User: I have a nanobody designed against dihydroneopterin aldolase from Chlamydiia.

Target: MLGIVGFKNYRLSCIIGVYPYERKHPQELSIDVCYEIDFALITLSDDLSKAVCYASLAEFCSQVAQEGAYQMLETLAHELVLKLADKFSLHWVKVMIRKEKAISLASCTFVELEYGNRLST

Starting nanobody: QVQLVESGGGLVQPGGSLRLSCAASRSLDDLAFMGWYRQAPGKERESVASHFSFDYISYADSVKGRFTISRDNAKNTVYLQMNSLKPEDTAVYYCTTTEFPTGRRSWGQGTQVTVSS

Structure prediction before any mutation:
Amino acid sequence: MLGIVGFKNYRLSCIIGVYPYERKHPQELSIDVCYEIDFALITLSDDLSKAVCYASLAEFCSQVAQEGAYQMLETLAHELVLKLADKFSLHWVKVMIRKEKAISLASCTFVELEYGNRLST
Amino acid sequence: QVQLVESGGGLVQPGGSLRLSCAASRSLDDLAFMGWYRQAPGKERESVASHFSFDYISYADSVKGRFTISRDNAKNTVYLQMNSLKPEDTAVYYCTTTEFPTGRRSWGQGTQVTVSS
């Protein structure tokens, strides 16, 4: 019994971008993460110690973004999916990263990237 | 490339204190952050404390309130003050950084911290 879980609109502050002012001033990003899990493995015991903690996933995203100080959102997204999959043993993970208005009439720019293989097709 | 040199590890009794140092070969202003990771035998390397540019500081929950990270810009050095040490703090402690503008990640060689009676 496979399903998708995750979180949306996790806000973090990091250095991101190429312009000189962006290299000196942190900017806020909003991140969605979703991943596939086997609900039978988790719900058999109702045991938090066997589940991937959303807070741990979110904190790790902050760590990767803040330590990386990346220039491109694409690079951050690539690093996040690989490191999340490795750290939390995820067979499939997808991230969406939103950066505040870089285009005056758009609400944000974004990158969406997934890694791995869904077992539920 | 930035070179990182750690020092200050050793053997200490539970409840004791140690201060780790990490000297960088470049100005700390050229680095996105300076941080400490640790790795116990058979475990994954984990973040302990990080001092980011703009004075933002992050700690792992397991060390919050016991460990303090600080920096000395004149010496290009970051310190980790470790108080109230526990046996579970036993690990090799690594200093790490990311350089501006390249994004290159660098690691020190590590310093052993052992907490045992």

How does it sit?

Expert: It lies against a largely helical patch around target Glu67. Numbering sequentially along each chain, the nanobody's Phe33, Tyr37 and Phe52 rest on that glutamate, Tyr37 and Thr98 hydrogen-bond to it, and Arg105 makes a salt bridge with it. The nanobody's Phe52 and Tyr56 meet target Gln66, while Phe54 and Phe100 flank target Ile15. All structures and binding changes here are computed, with no measurement to confirm them. Each variant is built on, and compared with, the best design so far, the incumbent.

User: Which way does valine in place of Phe33 shift affinity?

Expert: Downward, by prediction, so the incumbent stays. Phe33, in CDR1, lies against target Glu67, and the variant has no reliable pose. Valine is probably too short to cover the glutamate as the ring does.

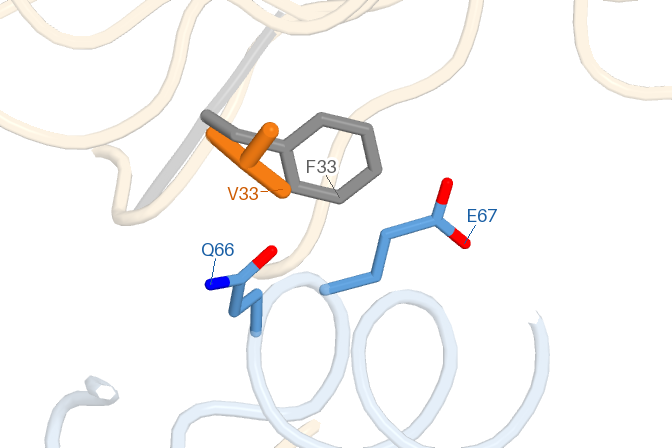
Valine in place of Phe33, overlaid on the earlier pose near target Gln66 and Glu67, with the old side chain gray, the new one orange and target residues blue. Throughout, dashed lines are the polar contacts of just the one model drawn; only those that persist from model to model count as bonds in the text.

User: How does a variant with lysine in place of Ser50 and valine in place of Phe54 compare?

Expert: It is predicted to bind more weakly and is set aside. In CDR2, Ser50 grazes target Glu67, and Phe54 rests on target Ile15 and Pro26. A long lysine might crowd the glutamate's surroundings, but with no dependable pose, neither replacement can be singled out.

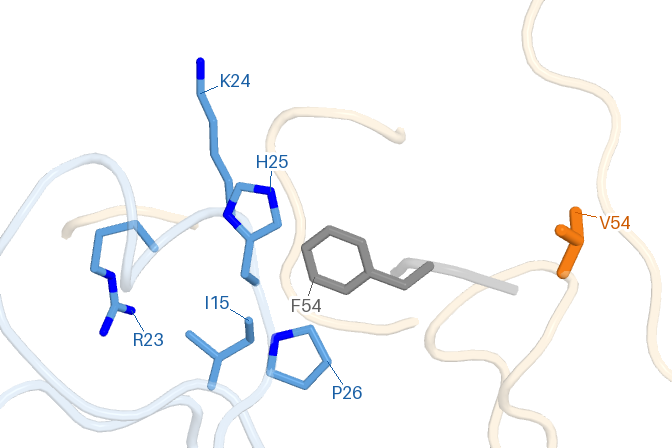
Valine in place of Phe54, overlaid on the earlier pose near target Ile15 and Pro26.

User: Are arginine in place of Ser58 and asparagine in place of Gly103 bad news for binding?

Expert: No, the prediction is good news, and this variant becomes the incumbent. Neither original residue holds a steady contact. Arg58, in CDR2, now lies along target Gln63 and hydrogen-bonds to Gln66. Asn103, in CDR3, hydrogen-bonds to target Arg23 and the backbone of Gly68 and Ala69. Both bring polar groups within reach of polar partners, though their shares of the gain cannot be separated.

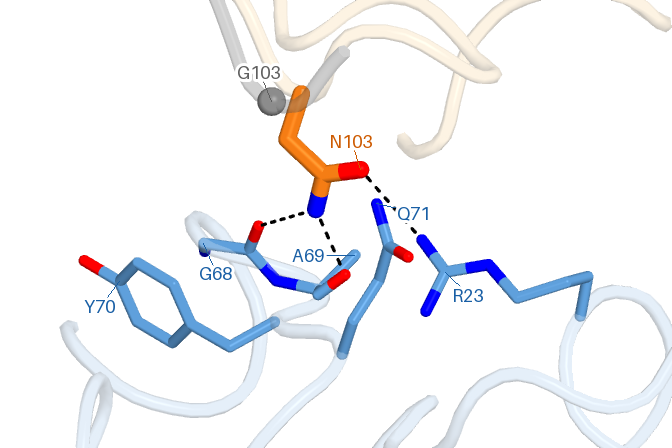
Asparagine in place of Gly103, with target Arg23, Gly68 and Ala69.

User: Where does affinity go with proline in place of Ala32, asparagine in place of Thr98, methionine in place of Phe100 and tyrosine in place of Asn103?

Expert: It likely drops, so the incumbent holds. Pro32, like the alanine, only skims the target, and Asn98 keeps the bond to target Glu67's backbone. Met100 gives up the ring's close fit against target Ile15, Arg23 and Ala69. Tyr103 trades the asparagine's hydrogen bonds for contact with target Tyr70 and a bond to Gln71's backbone. These CDR3 changes may contribute, but none is tested alone.

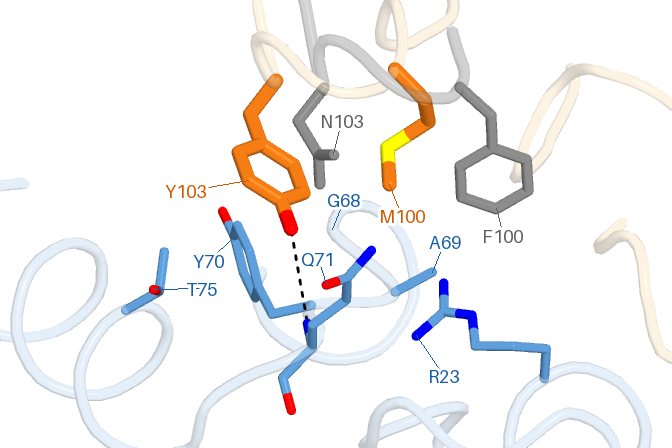
Tyrosine in place of Asn103 and methionine in place of Phe100 near target Arg23, Tyr70 and Gln71, with the old binder overlaid on the new pose.

User: Describe binding with methionine in place of Phe33 and valine in place of Tyr56.

Expert: It is predicted to be far weaker, and the variant is dropped. No trustworthy pose emerges. In the incumbent, Tyr56 only brushes target Gln66, whereas Phe33 sits firmly on Glu67, so swapping that flat ring for a flexible chain is the likelier cause.

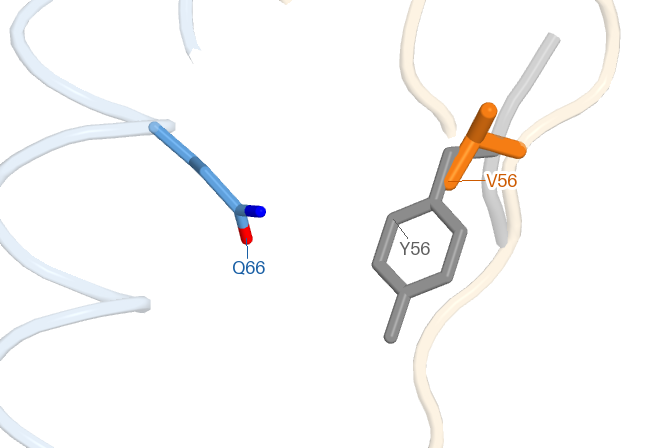
Valine in place of Tyr56, overlaid on the earlier pose beside target Gln66.

User: Does methionine in place of Phe33 hurt when paired with threonine in place of Ser50?

Expert: Yes, the pair is predicted to hurt badly and is not kept. Both positions face target Glu67, and the pose is again uncertain. Threonine adds only a methyl group, though space may be tight. The shared methionine points toward Phe33's loss without isolating it.

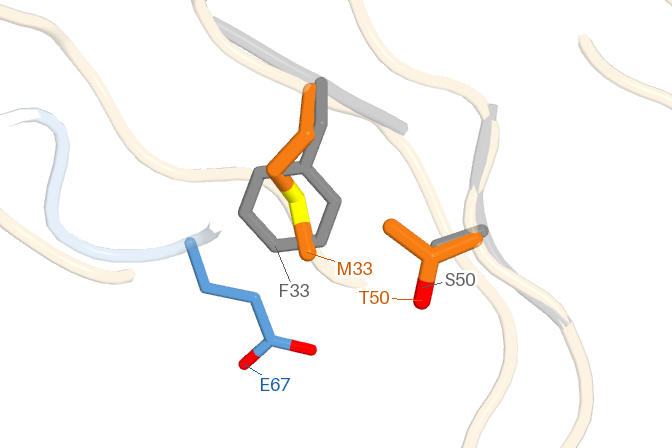
Methionine in place of Phe33 and threonine in place of Ser50, overlaid on the earlier pose beside target Glu67.

User: Predict the shift for valine in place of Phe54, glycine in place of Tyr56, and isoleucine in place of both Phe100 and Asn103.

Expert: Affinity likely falls steeply, leaving the incumbent in place. The rings that meet target Ile15, Pro26, Gln66 and Arg23 go together, and isoleucine's side chain cannot make Asn103's hydrogen bonds. Without a credible pose, the loss cannot be traced to any one replacement.

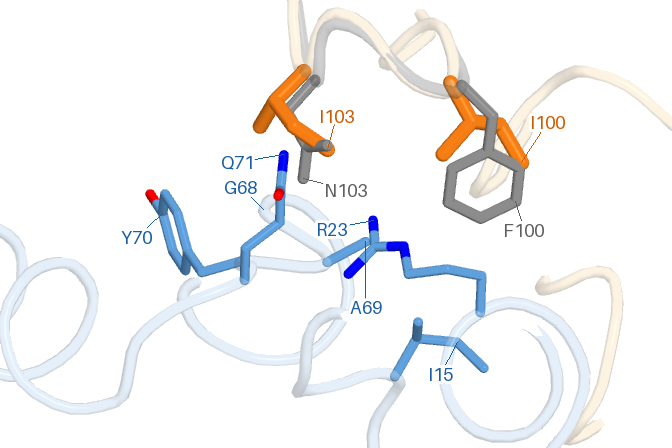
Isoleucine in place of Phe100 and Asn103, overlaid on the earlier pose near target Ile15, Arg23 and Ala69.

User: How does binding compare with threonine in place of Phe52, alanine in place of Pro101, methionine in place of Asn103 and tyrosine in place of Arg105?

Expert: It is modelled as much weaker, with no settled pose, so nothing carries forward. Pro101 only grazes target Gln71, but Asn103 bonds to target Arg23, Phe52 covers target Gln66 and Glu67, and Arg105 offsets Glu67's charge. Removing both a ring and a salt bridge from that glutamate is plausibly costly.

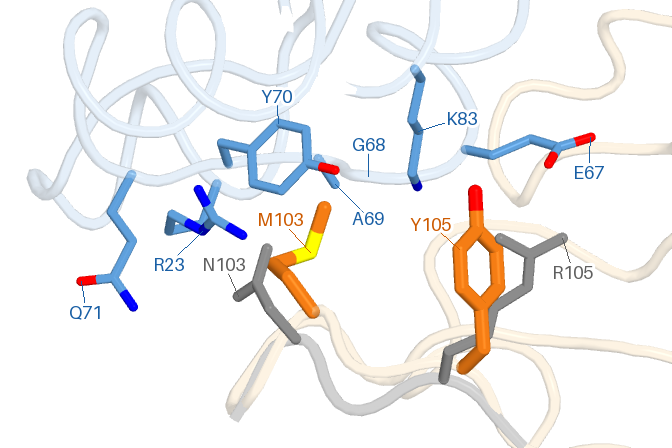
Methionine in place of Asn103 and tyrosine in place of Arg105, overlaid on the earlier pose near target Arg23 and Glu67.

User: Is it bad news to put tyrosine in place of Phe52, isoleucine in place of Phe54, asparagine in place of Tyr56 and tryptophan in place of Asn103?

Expert: Yes, very bad by prediction, and the incumbent stands. The variant cannot be placed with confidence. Tyr52 adds a hydroxyl to a ring pressed against target Gln66 and Glu67, and Trp103 brings bulk where asparagine bonds to the target's backbone. Either might fit poorly, but the replacements at 54 and 56 cloud the cause.

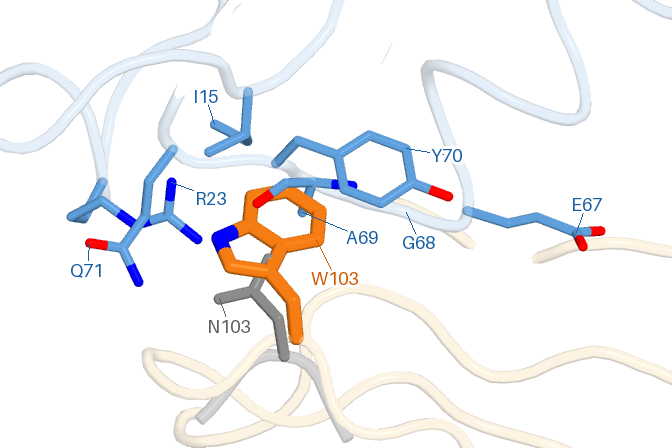
Tryptophan in place of Asn103, overlaid on the earlier pose near target Arg23, Gly68 and Ala69.

User: Which way does tyrosine in place of Phe33 move affinity?

Expert: Likely down, so phenylalanine stays. Tyrosine rests on target Glu67 just as before, and the contacts do not explain the drop. Perhaps the hydroxyl is partly buried without a partner.

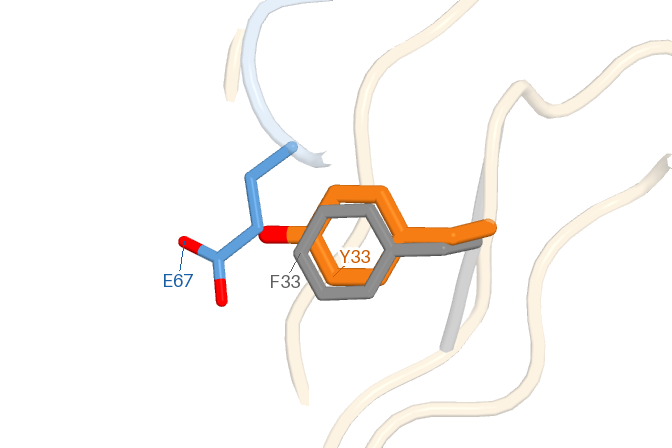
Tyrosine in place of Phe33, beside target Glu67.

User: How does isoleucine in place of Phe100 compare on its own?

Expert: It is predicted to bind more tightly and becomes the incumbent. Ile100 keeps contact with target Arg23 but lets go of Ile15 and Ala69. The nanobody's Pro101 now rests against Arg23 and hydrogen-bonds to it through its backbone. Meanwhile Phe54 leaves target Ile15, and Asn103 loses its bonds to target Arg23 and Gly68. The compact, branched side chain may let CDR3 settle better against the arginine, outweighing those losses.

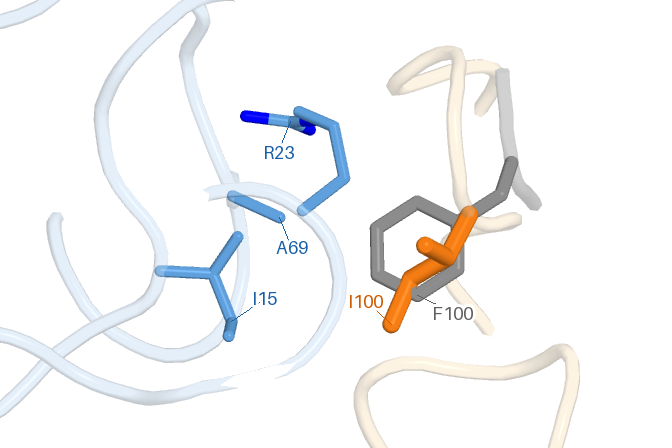
Isoleucine in place of Phe100, with target Ile15, Arg23 and Ala69.

User: Do phenylalanine in place of Leu28 and glutamate in place of Phe54 harm binding?

Expert: They are predicted neither to harm nor to help, so the incumbent remains. Position 28, in CDR1, has no lasting contact either way. Glu54 abandons the ring's contacts with target Pro26 and Gln66, while the nanobody's Ser47 and Tyr56 gain hydrogen bonds to target Gln63 and Gln66, respectively. These may compensate, and Phe54 appears dispensable here.

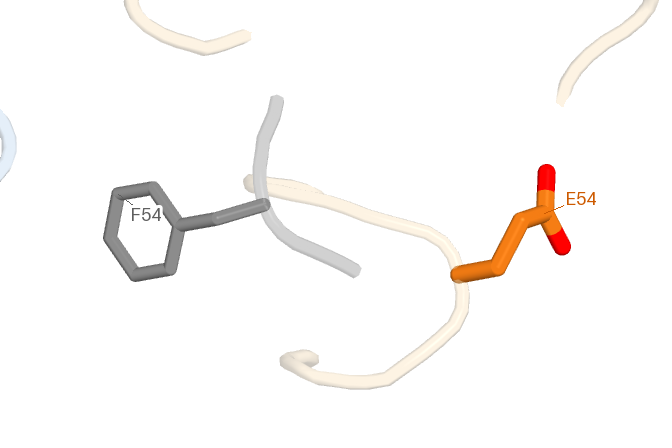
Glutamate in place of Phe54, with the old binder overlaid on the new pose and no target residue close enough to draw.

User: Predict the direction for serine in place of Phe52 and valine in place of Thr98.

Expert: Affinity likely drops, and the pair is discarded. Ser52 no longer reaches target Gln66 and Glu67. Val98 has threonine's shape but lacks its hydroxyl, and the bond to target Glu67's backbone gives way to glancing contact. Either loss could account for the result.

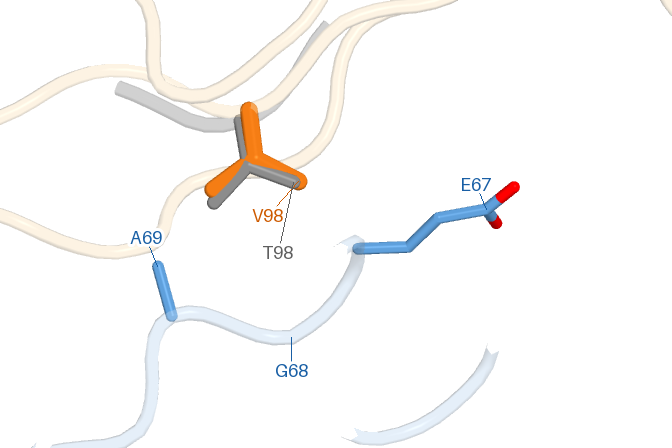
Valine in place of Thr98, with target Glu67, Gly68 and Ala69.

User: Describe binding with isoleucine in place of Arg58 and methionine in place of Arg105.

Expert: It is expected to be far weaker, so both arginines stay. In the incumbent, Arg58 lies along target Gln63 and forms a salt bridge with Glu59, while Arg105 pairs with target Glu67. The variant has no convincing pose, probably because neutral side chains cannot complement this acidic surface.

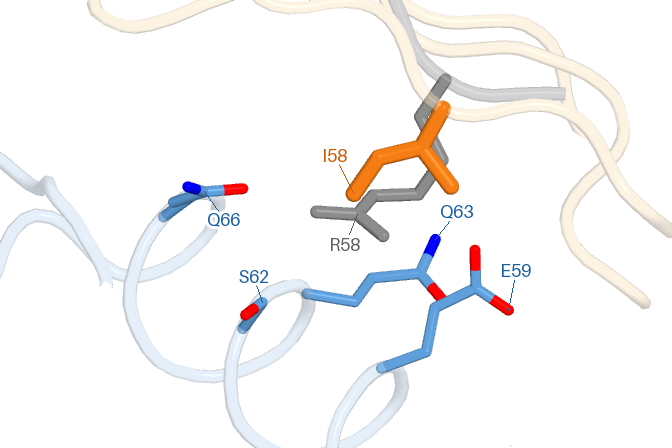
Isoleucine in place of Arg58, overlaid on the earlier pose near target Glu59, Gln63 and Gln66.

User: Is binding hurt by threonine in place of Asp29, leucine in place of Arg58, valine in place of Thr98 and tyrosine in place of Arg105?

Expert: Yes, severely by prediction, and the incumbent holds. The nanobody adopts a different pose. Thr29 loses a faint contact with target Lys24, Leu58 moves to target Lys83, and Val98 to target Gln66. Tyr105 nestles among target Cys14, Ile15, Pro26 and Gln66, with hydrogen bonds to the backbone. These new contacts apparently cannot repay the lost salt bridges and Thr98's bond to target Glu67.

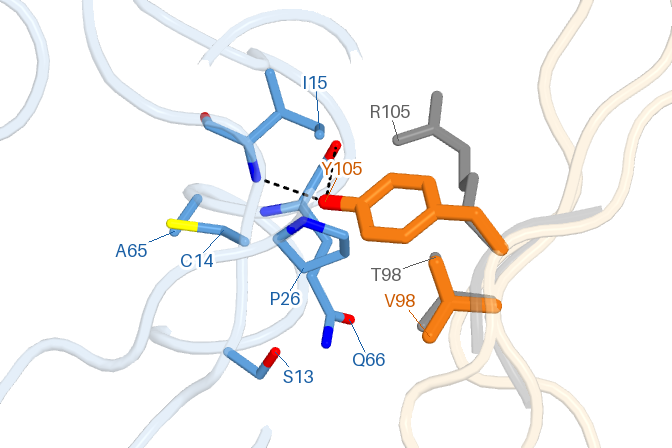
Tyrosine in place of Arg105 and valine in place of Thr98 near target Ile15, Pro26 and Gln66, with the old binder overlaid on the new pose.

User: Where does affinity go with glutamate in place of Phe54, asparagine in place of Tyr56, alanine in place of Pro101 and glycine in place of Asn103?

Expert: It likely rises, making this variant the incumbent. Glu54 stays clear of the target, and Asn56 hydrogen-bonds to target Gln66 where tyrosine simply leaned on it, a natural pairing of amides. Ala101 and Gly103 touch the target only lightly, and Ile100 takes over from Pro101 the backbone bond to target Arg23. Ser47 replaces Tyr37 as target Gln63's partner. Smaller residues may help the loops settle, but the credit belongs to the group.

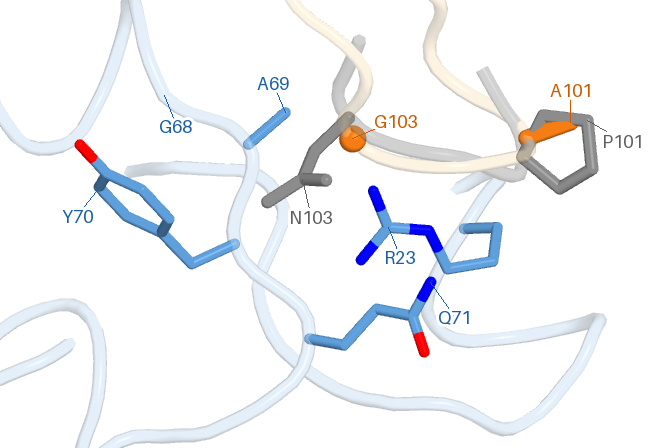
Glycine in place of Asn103 and alanine in place of Pro101, with target Arg23, Ala69 and Gln71.

User: Which design is best overall?

Expert: That last variant, which has a confidently modelled interface and is predicted to bind far better than the start. It carries Glu54, Asn56, Arg58, Ile100 and Ala101, with position 103 back to glycine.

Final nanobody: QVQLVESGGGLVQPGGSLRLSCAASRSLDDLAFMGWYRQAPGKERESVASHFSEDNIRYADSVKGRFTISRDNAKNTVYLQMNSLKPEDTAVYYCTTTEIATGRRSWGQGTQVTVSS

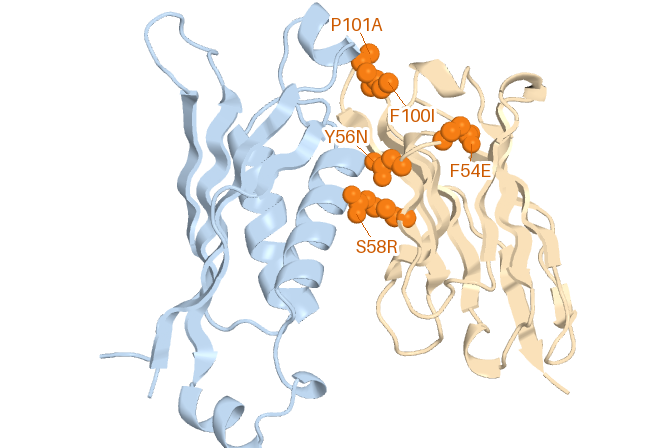
The final complex, with the target pale blue, the binder pale orange and side chains that differ from the start as orange spheres.

User: What does this target want from a binder?

Expert: The predictions favor enclosing target Glu67 with aromatic rings from the nanobody's Phe33, Tyr37 and Phe52, hydrogen bonds from Tyr37, Ser50 and Thr98, and a positive charge from Arg105. Along the same helix, they favor Arg58 against target Glu59, Gln63 and Gln66, supported by the small polar Ser47 and Asn56. In CDR3, they favor a compact hydrophobic Ile100 against target Arg23, with the loop's backbone bonding to target Arg23 and Gln71. Positions 54 and 103 need no strong contact.

They argue against replacing Phe33, even with tyrosine. Variants that alter Phe52 or Thr98, remove Arg58 or Arg105, or put bulky residues at 103 also fare worse, although those replacements always come in combinations.